Client: What is the target here? I have these two chains to start from.
Target: MCMEEQMYDDNKVTRSEDIRACCGFHCSQCPAYIGNIKSEEDRNRVSETWHKIYGLEIPAEAIRCDGCLKPDSENPFRIGGDCGMRNCVQDRKIAHCGECNEFPCDRIEQHMASVESVAPGCRDTLTPDEFKDFIEPYLCREFMKMT
Starting binder: QPSKEFIFLLFENFIKNFSKLLETKDEKEKKRLIASMNFLFNFLVSFGTEESEIVAIEMIEFLRENGLEELAEKFDDKRVRVFFRLKKKRKKKQ

Predicted structure:
């Protein structure tokens, strides 16, 4: 029985367990990431909450994201499809925009600003779980600056 | 490339949020709707593709047609900054 070794590793919090997108989004914490979808109810929650927070009207059956790190040869599903930041990051052979010597360029700045413009209004209107699941994974500026 | 369907969904959502903005008298809801419109525009321009720029221009023109000139200028400045640099890079590659 080896259950308790995982608790010891939790005290050594490392980024090796984290999945970060090319744009800095925290995919492993994103509720639309395929590893976090276990039921239709999970997809309904994402669809409804993204609508409430961001004004997005993406139907629940379309809520799926394989992440931007899965190679194109595996034919991944990504919400919105191709992304200019992913292409740029791959062309430069870096892990994410935070590793770019031009960080923050105008494109990644608008990307980071999109969530930052919404987050202040949400602190008083979302539950702590909603904020953790639907705001925090997309607030990536500080993560990328430390790179 | 972002799918054309997703890009048009962002535009459609932008228009719907604006329509709700015109109908509501609740100042808290107006603030939320403006924040959503900001998100949709900023997210769209962050894609950096030719199709995303075309739709961003349509959002800006929509704002001007409906009297939101100051917001339209703010969005247009963002669009120009993002897409001017991308066009400059493509020119150097040729």
């Amino acid at each position: 029985m080896c259950m308790e070794e995982q608790m010891y590793d939790d005290n050594k919090v490392t980024r090796s367990e984290d999945i970060r997108a090319c744009c800095g989004f925290h995919c492993s914490q994103c509720p639309a990431y395929i590893g976090n979808i276990k039921s239709e109810e999970d997809r309904n929650r994402v669809s409804e909450t993204w609508h409430k927070i961001y004004g997005l009207e993406i139907p629940a059956e379309a809520i799926r994201c394989d992440g931007c790190l899965k190679p194109d040869s595996e034919n991944p599903f990504r919400i919105g499809g191709d992304c200019g930041m992913r292409n740029c990051v791959q062309d430069r052979k870096i892990a994410h925009c935070g590793e770019c010597n031009e960080f923050p360029c105008d494109r990644i700045e608008q990307h980071m600003a999109s969530v930052e413009s919404v987050a202040p209004g949400c602190r008083d209107t979302l539950t702590p779980d909603e904020f953790k699941d639907f705001i925090e994974p997309y607030l990536c500026r500080e993560f990328m600056k430390m790179t | 490339q972002p799918s054309k369907e997703f890009i048009f969904l962002l535009f459609e959502n932008f228009i719907k949020n604006f329509s709700k903005l015109l109908e509501t008298k609740d100042e808290k809801e107006k603030k939320r709707l403006i924040a959503s419109m900001n998100f949709l525009f900023n997210f769209l321009v962050s894609f950096g593709t030719e199709e995303s720029e075309i739709v961003a221009i349509e959002m800006i023109e929509f704002l001007r047609e409906n009297g939101l000139e100051e917001l339209a200028e703010k969005f247009d400045d963002k669009r120009v900054r993002v897409f001017f640099r991308l066009k400059k890079k493509r020119k150097k590659k040729q």

Consultant: The target is a DUF3795 domain-containing protein from Methanomicrobiales, possibly one domain of a longer chain. Every structure and every outcome we discuss is computed, and no experiment has yet checked any of it.

Client: Where does the binder sit?

Consultant: On a surface made of helices and loops. Binder helix 1 runs along the target loops G55–P59 and F77–C83, with F6 on G80, L9 on I58, N13 on L56 and E57, and K16 in a salt bridge with E57. Binder helix 2 places F39 against Y54, L56, S114 and V118, and F43 against H111. Binder helix 4 adds charge: R81 pairs with D106, and K89 pairs with E102 while lying close to R92, a like charge.

Client: Take a first candidate, F6→M + L9→Q + A35→L. Two swaps are in helix 1, and A35 is in helix 2, lightly touching S117 and V118. What happens?

Consultant: It is predicted to weaken binding severely, so the starting design stays the running best. F6 covers G80 and L9 covers I58, but the model gives the new side chains no reliable position. Polar Q9 probably suits greasy I58 less well than leucine does, though the three swaps can't be separated.

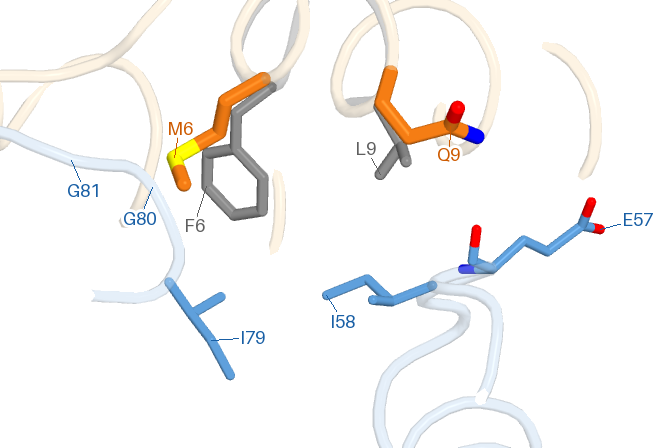
F6→M and L9→Q near target residues E57, I58, I79, G80 and G81, with the old side chains gray, the new ones orange and the target blue; the variant is laid onto the earlier pose. Only one of the repeated predictions is pictured each time, with dashes for its possible hydrogen bonds; only those that persist from model to model count as bonds in the text.

Client: Next is K16→R + S36→F + V82→E. K16 pairs with E57, S36 brushes I53, Y54 and G55, and V82 packs against D106.

Consultant: Binding is predicted to weaken severely, and the running best is unchanged. No trustworthy placement emerges, so the new contacts are unknown. R16 keeps its positive charge, so charge alone gives no reason to blame it. E82 would bring a negative charge towards D106, a plausible source of repulsion, but the bundle hides each swap's share.

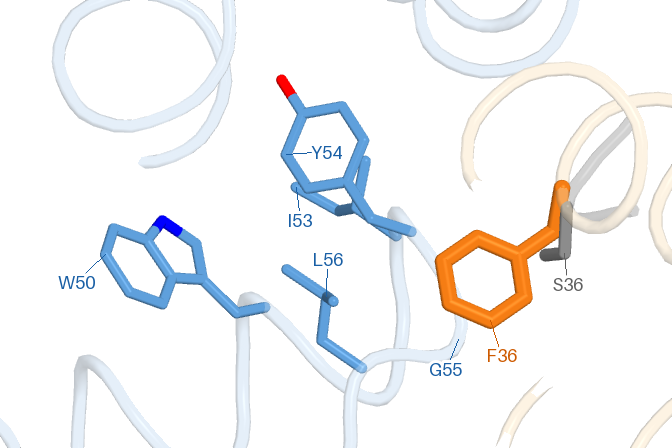
S36→F, laid onto the earlier pose, with target residues W50, I53, Y54, G55 and L56.

Client: What about P2→G + N13→Q + F47→H? P2 sits lightly by G80, G81 and D82, and F47 lightly by G84 and R107.

Consultant: This candidate is predicted to leave binding about the same, so it isn't carried forward. Q13 still lies against L56 and E57 and adds G55, but loses N13's hydrogen bond to the E57 backbone. H47 gains packing on C83 and a backbone-to-backbone hydrogen bond with G84. Elsewhere, R32 loses its bond to the K52 backbone. Gains and losses may roughly cancel.

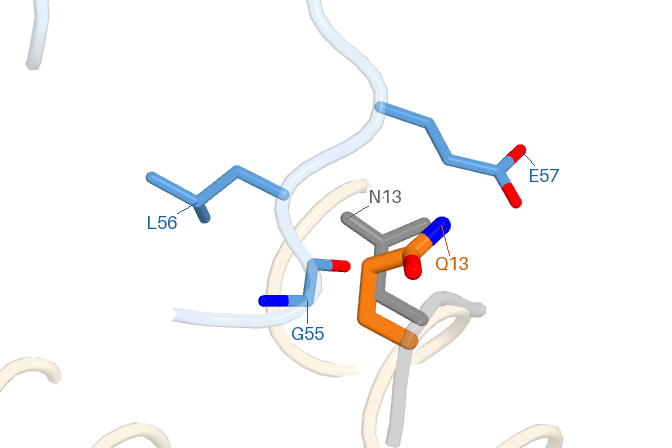
N13→Q beside target residues G55, L56 and E57.

Client: Then F6→R + G48→F + R81→A. G48 is in a loop near R107, and R81 holds the salt bridge with D106.

Consultant: A severe loss of binding is predicted, and the starting design remains the running best. The model can't settle where this binder sits. A81 has no charge to offer D106, so that salt bridge can't form, which may contribute. R6 also puts charge where an aromatic ring had covered G80. Neither effect is isolated.

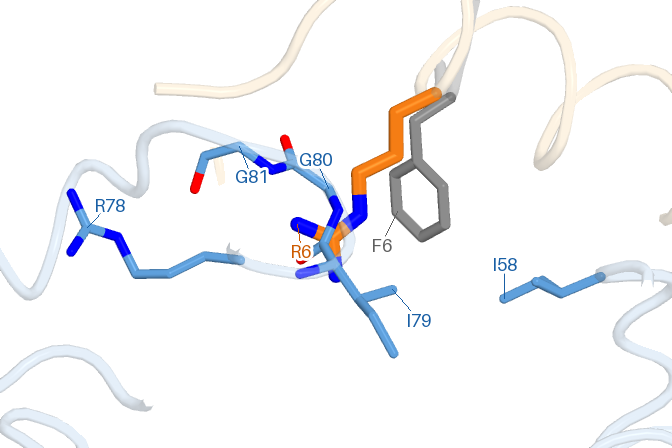
F6→R, laid onto the earlier pose, with target residues I58, R78, I79, G80 and G81.

Client: Consider L9→Q + R32→Q + N42→S. R32 bonds to the K52 backbone, and N42 packs on S114.

Consultant: Again binding is predicted to weaken severely, with no change to the running best. The pose is too uncertain to read contacts from. All three swaps alter side chains that touch the target. S42 is shorter than asparagine and may reach S114 less well, but the loss can't be assigned to any one position.

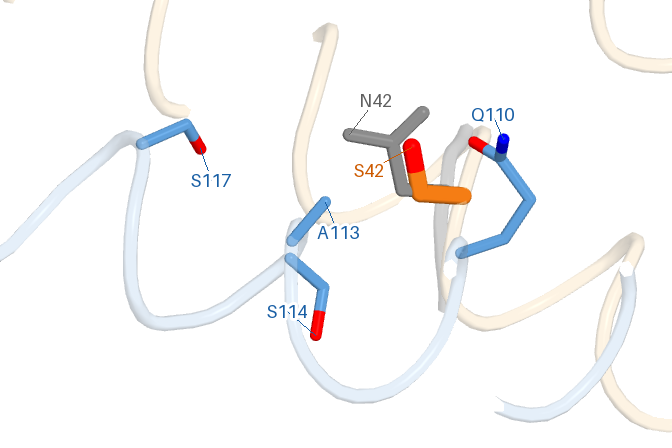
N42→S, laid onto the earlier pose, with target residues Q110, A113, S114 and S117.

Client: Now P2→E + R32→Q + F39→H, with F39 being the large helix 2 contact.

Consultant: It is predicted to weaken binding, though less drastically, and the running best holds. H39 keeps Y54, S114 and V118 and gains a hydrogen bond to the S114 backbone, but gives up L56. E2 now packs on F77, while Q32 has no steady contact. F43 also loses H111. A smaller, more polar ring may fill this greasy patch less well, but the other swaps could matter too.

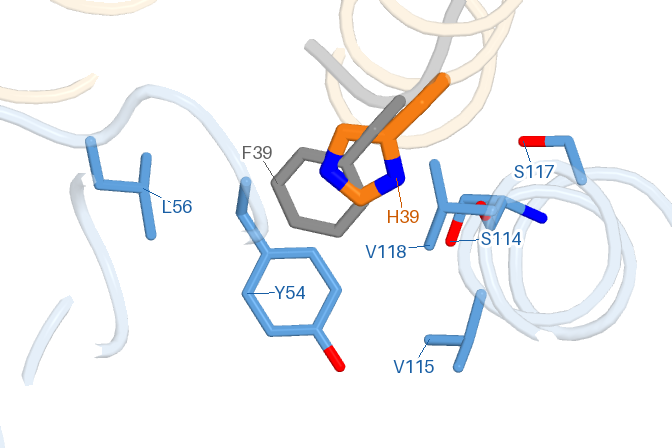
F39→H among target residues Y54, L56, S114, V115, S117 and V118.

Client: How does L9→Y + L86→R + K89→A fare? L86 lightly touches R107, and K89 has its salt bridge with E102.

Consultant: Binding is predicted to weaken, so the starting design stays in place. The binder shifts to a different pose: Y9 packs on P59 and E61 and hydrogen-bonds to E61, instead of covering I58. R86 and A89 have no steady contacts. Losing the K89 charge removes the pairing with E102, a likely cost, though the shift blurs the cause.

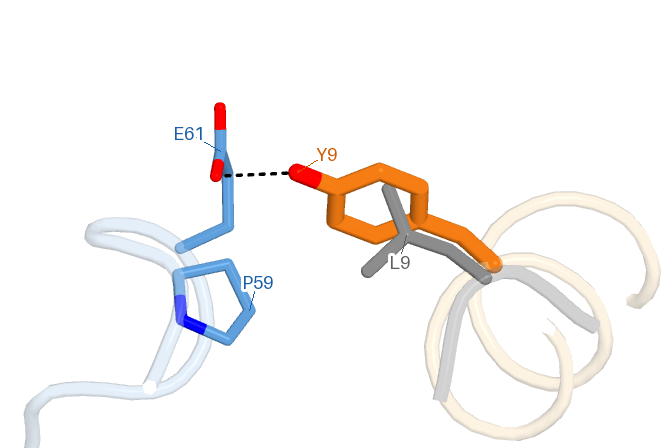
L9→Y with target residues P59 and E61, the old binder laid onto the new pose.

Client: Next, N13→F + K16→H + S36→L, all facing the Y54–E57 stretch.

Consultant: The candidate is predicted to weaken binding severely and is set aside. No dependable pose supports the new side chains. N13 had bonded to the E57 backbone and K16 had paired with E57's charge. Phenylalanine can't make that side-chain hydrogen bond, and histidine is a weaker positive partner than lysine, so both may hurt.

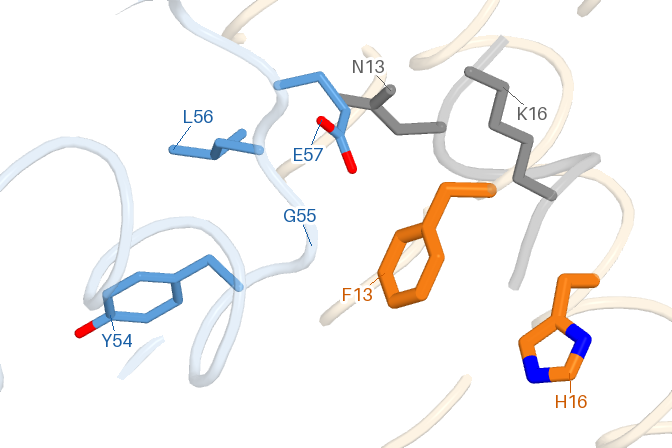
N13→F and K16→H near target residues Y54, G55, L56 and E57.

Client: And L9→Q + L10→I + K93→E? L10 lightly touches L56, and K93 has no steady target contact.

Consultant: Binding is predicted to weaken severely, leaving the running best as it was. The contacts after the swaps remain unresolved. K93 had little to lose at the interface, and L10→I keeps a greasy side chain. Q9 facing I58 is therefore the more obvious suspect, but that is an inference from a mixed candidate.

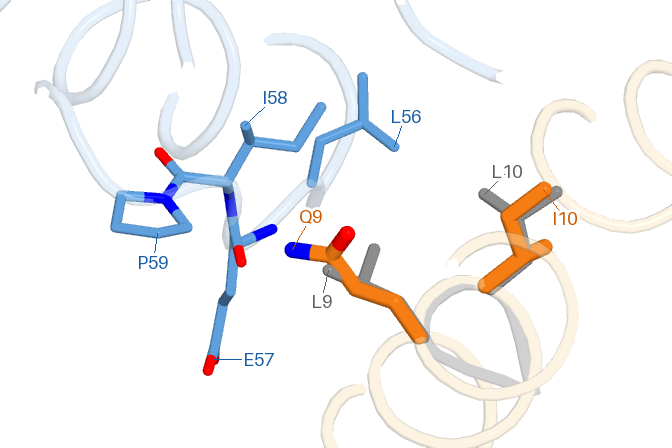
L9→Q and L10→I, laid onto the earlier pose, with target residues L56, E57, I58 and P59.

Client: Try P2→Q + L9→W + S36→I.

Consultant: This one is predicted to strengthen binding greatly, and it becomes the running best with all three swaps. W9 keeps I58 and adds P59 and A62. I36 packs on Y54 and G55, where S36 only grazed them, and Q2 packs on F77. Some contacts fade, including F39 on V118 and L40 on L56. The larger greasy surface of W9 and I36 probably helps, but their shares are unknown.

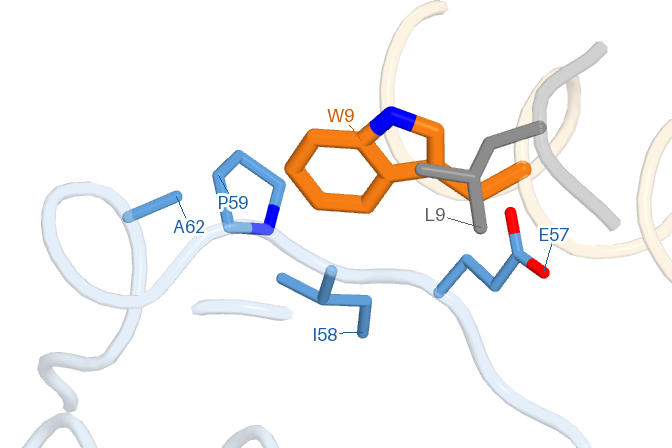
L9→W beside target residues E57, I58, P59 and A62.

Client: From that new design, consider N13→A + F43→M + F47→H. F43 now packs on F25 and S114, and F47 on G80.

Consultant: Binding is predicted to strengthen further, so these swaps are carried forward too. A13 keeps only L56, losing G55, E57 and the bond to E57's backbone. M43 retains F25 and S114. H47 packs on C83, hydrogen-bonds to the G80 backbone and keeps its backbone pairing with G84. The polar ring's added bond may outweigh what A13 gives up, though the bundle doesn't prove it.

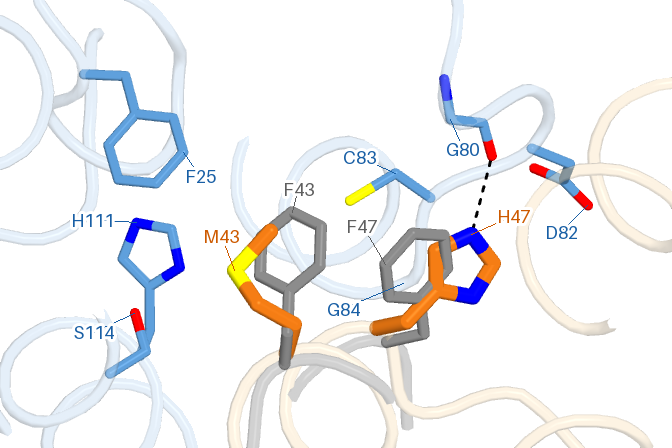
F47→H and F43→M with target residues F25, G80, D82, C83, G84, H111 and S114.

Client: With those in place, what of L40→N + R81→K + K89→E?

Consultant: It is predicted to weaken binding severely, and the running best stays. The model has no firm pose for it. L40 touches Y54 and L56 only lightly, and K81 keeps the positive charge facing D106. E89 reverses the charge that pairs with E102, so repulsion there is a reasonable suspicion, even with R92 nearby.

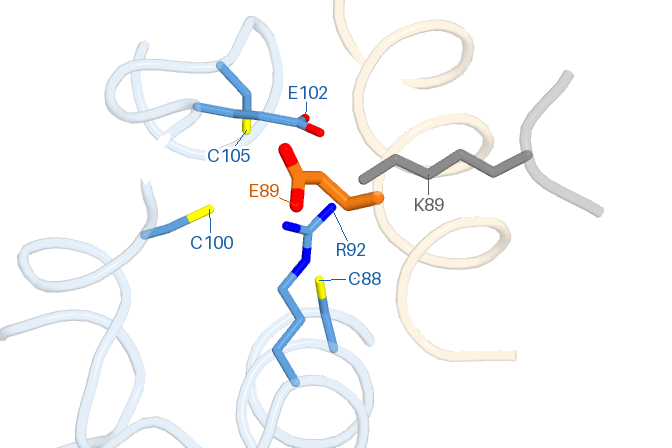
K89→E, laid onto the earlier pose, with target residues C88, R92, C100, E102 and C105.

Client: Then Q2→R + N38→T + H47→E. Q2 now packs on F77, I79 and G81 and bonds to the I79 backbone, while N38 lightly touches S117.

Consultant: Predicted binding drops severely, so nothing changes in the running best. The new arrangement can't be read with confidence. Two neutral-to-charged or near-neutral-to-charged swaps fall at positions that hydrogen-bond to the target's glycine-rich loop region. Adding charge there may disturb the fit, but the contacts don't show which swap matters.

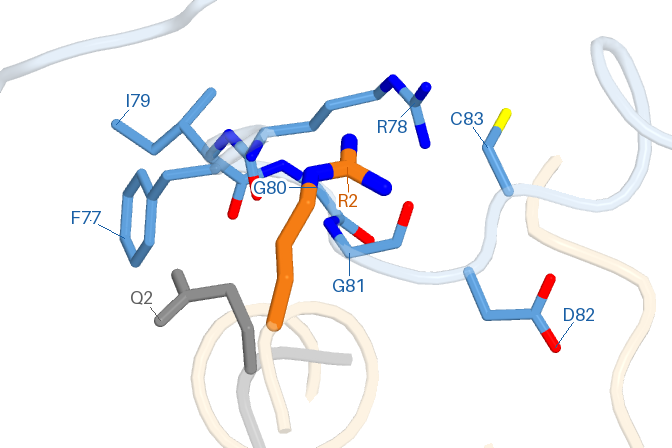
Q2→R, laid onto the earlier pose, with target residues F77, R78, I79, G80, G81, D82 and C83.

Client: What about S3→H + F6→Y + A13→F? S3 bonds to the D82 backbone.

Consultant: Binding is predicted to weaken severely, and the candidate is dropped. The binder adopts a different pose: H3 packs on N75, Y6 on F77 rather than G80, and F13 on P59 and E61 rather than L56. The bulk of F13 may be hard to fit where alanine sits, but three swaps change together.

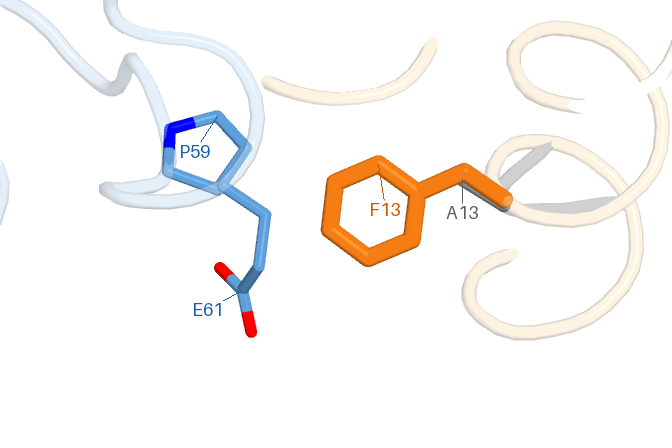
A13→F with target residues P59 and E61, the old binder laid onto the new pose.

Client: Next, F6→R + F39→Y + V82→M. In the running best, F39 packs on Y54, S114 and V115, and V82 on D106 and R107.

Consultant: A severe weakening is predicted, and the running best survives. The pose moves again. R6 ends up near R64, a like charge, while also packing on F77. Y39 lands on I58, A62, I79 and G80, and M82 on D82. Charge repulsion at R6 may add to the cost, but the whole interface has changed.

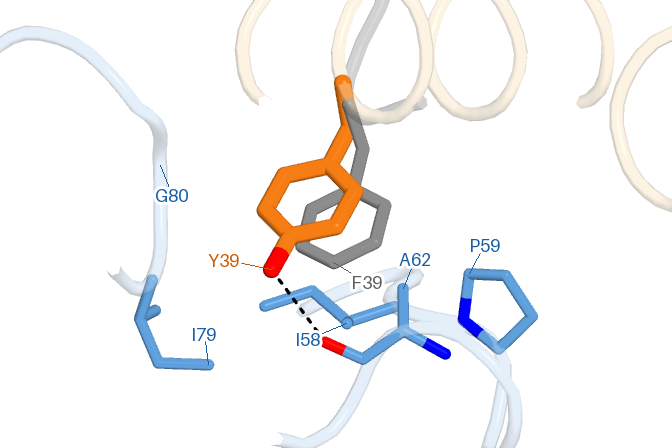
F39→Y with target residues I58, P59, A62, I79 and G80, the old binder laid onto the new pose.

Client: And A13→R + A35→G + G48→F? A35 packs on V118, and its backbone hydrogen-bonds to S117.

Consultant: It is predicted to weaken binding severely, so the running best is unchanged. No convincing pose shows where the new side chains go. R13 is far larger than alanine and charged, which may not suit the contact with L56. G35 loses the small side chain near V118, and F48 adds bulk by G84 and R107. The contributions remain tangled.

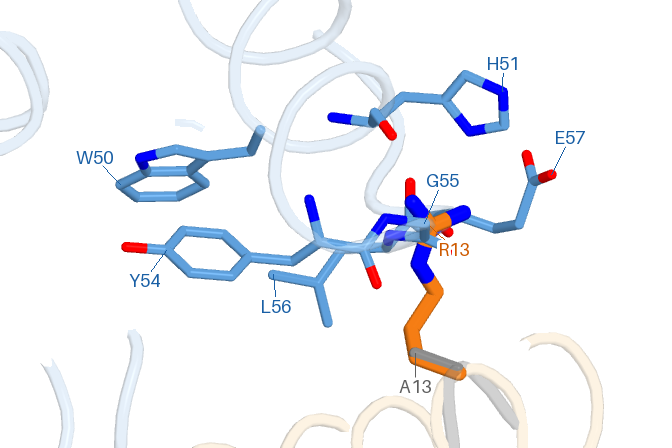
A13→R, laid onto the earlier pose, with target residues W50, H51, Y54, G55, L56 and E57.

Client: Which design is the overall best, then?

Consultant: The running best, carrying P2→Q + L9→W + S36→I + N13→A + F43→M + F47→H. It is predicted to bind far more strongly than the starting design, and its modelled interface is confident.
Final binder: QQSKEFIFWLFEAFIKNFSKLLETKDEKEKKRLIAIMNFLFNMLVSHGTEESEIVAIEMIEFLRENGLEELAEKFDDKRVRVFFRLKKKRKKKQ

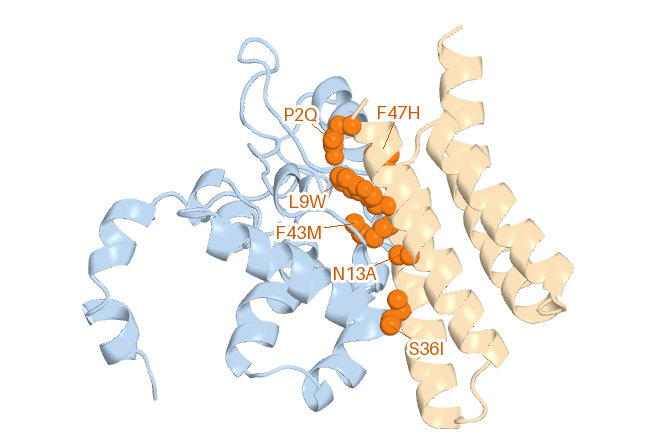
The whole final complex, with the target pale blue, the binder pale orange and the side chains that differ from the start as orange spheres.

Client: So what does this target want from a binder?

Consultant: The predictions favor a broad greasy contact framed by matched charges. At position 9, W covers target I58, P59 and A62; L is workable, while Q and Y appear only in weaker candidates. Position 6 keeps F on G80, since every candidate with M, R or Y there does worse. Position 39 favors F against Y54, S114 and V115, with H and Y both in losing bundles. At 36, I packs on Y54, but F and L come with losses, so greasiness alone isn't a guarantee.

Position 13 tolerates N, Q or A near L56, whereas F and R occur only in severe losses; small or modest neutral side chains look safer. Position 43 accepts F or M by F25 and S114. Position 47 accepts F or H, and H can bond to the G80 backbone; E is a risk. At position 2, Q suits F77 and I79, while E and R appear in weaker candidates.

For charge, keep K16 facing E57, R81 facing D106 and K89 facing E102. Even R16 and K81 sit in failed bundles, so preserving charge may not be enough. Avoid removing or reversing these charges, placing a negative charge at 82 near D106, or putting bulky F at loop position 48. Since the swaps come in groups, these are predicted preferences rather than proven single-residue rules.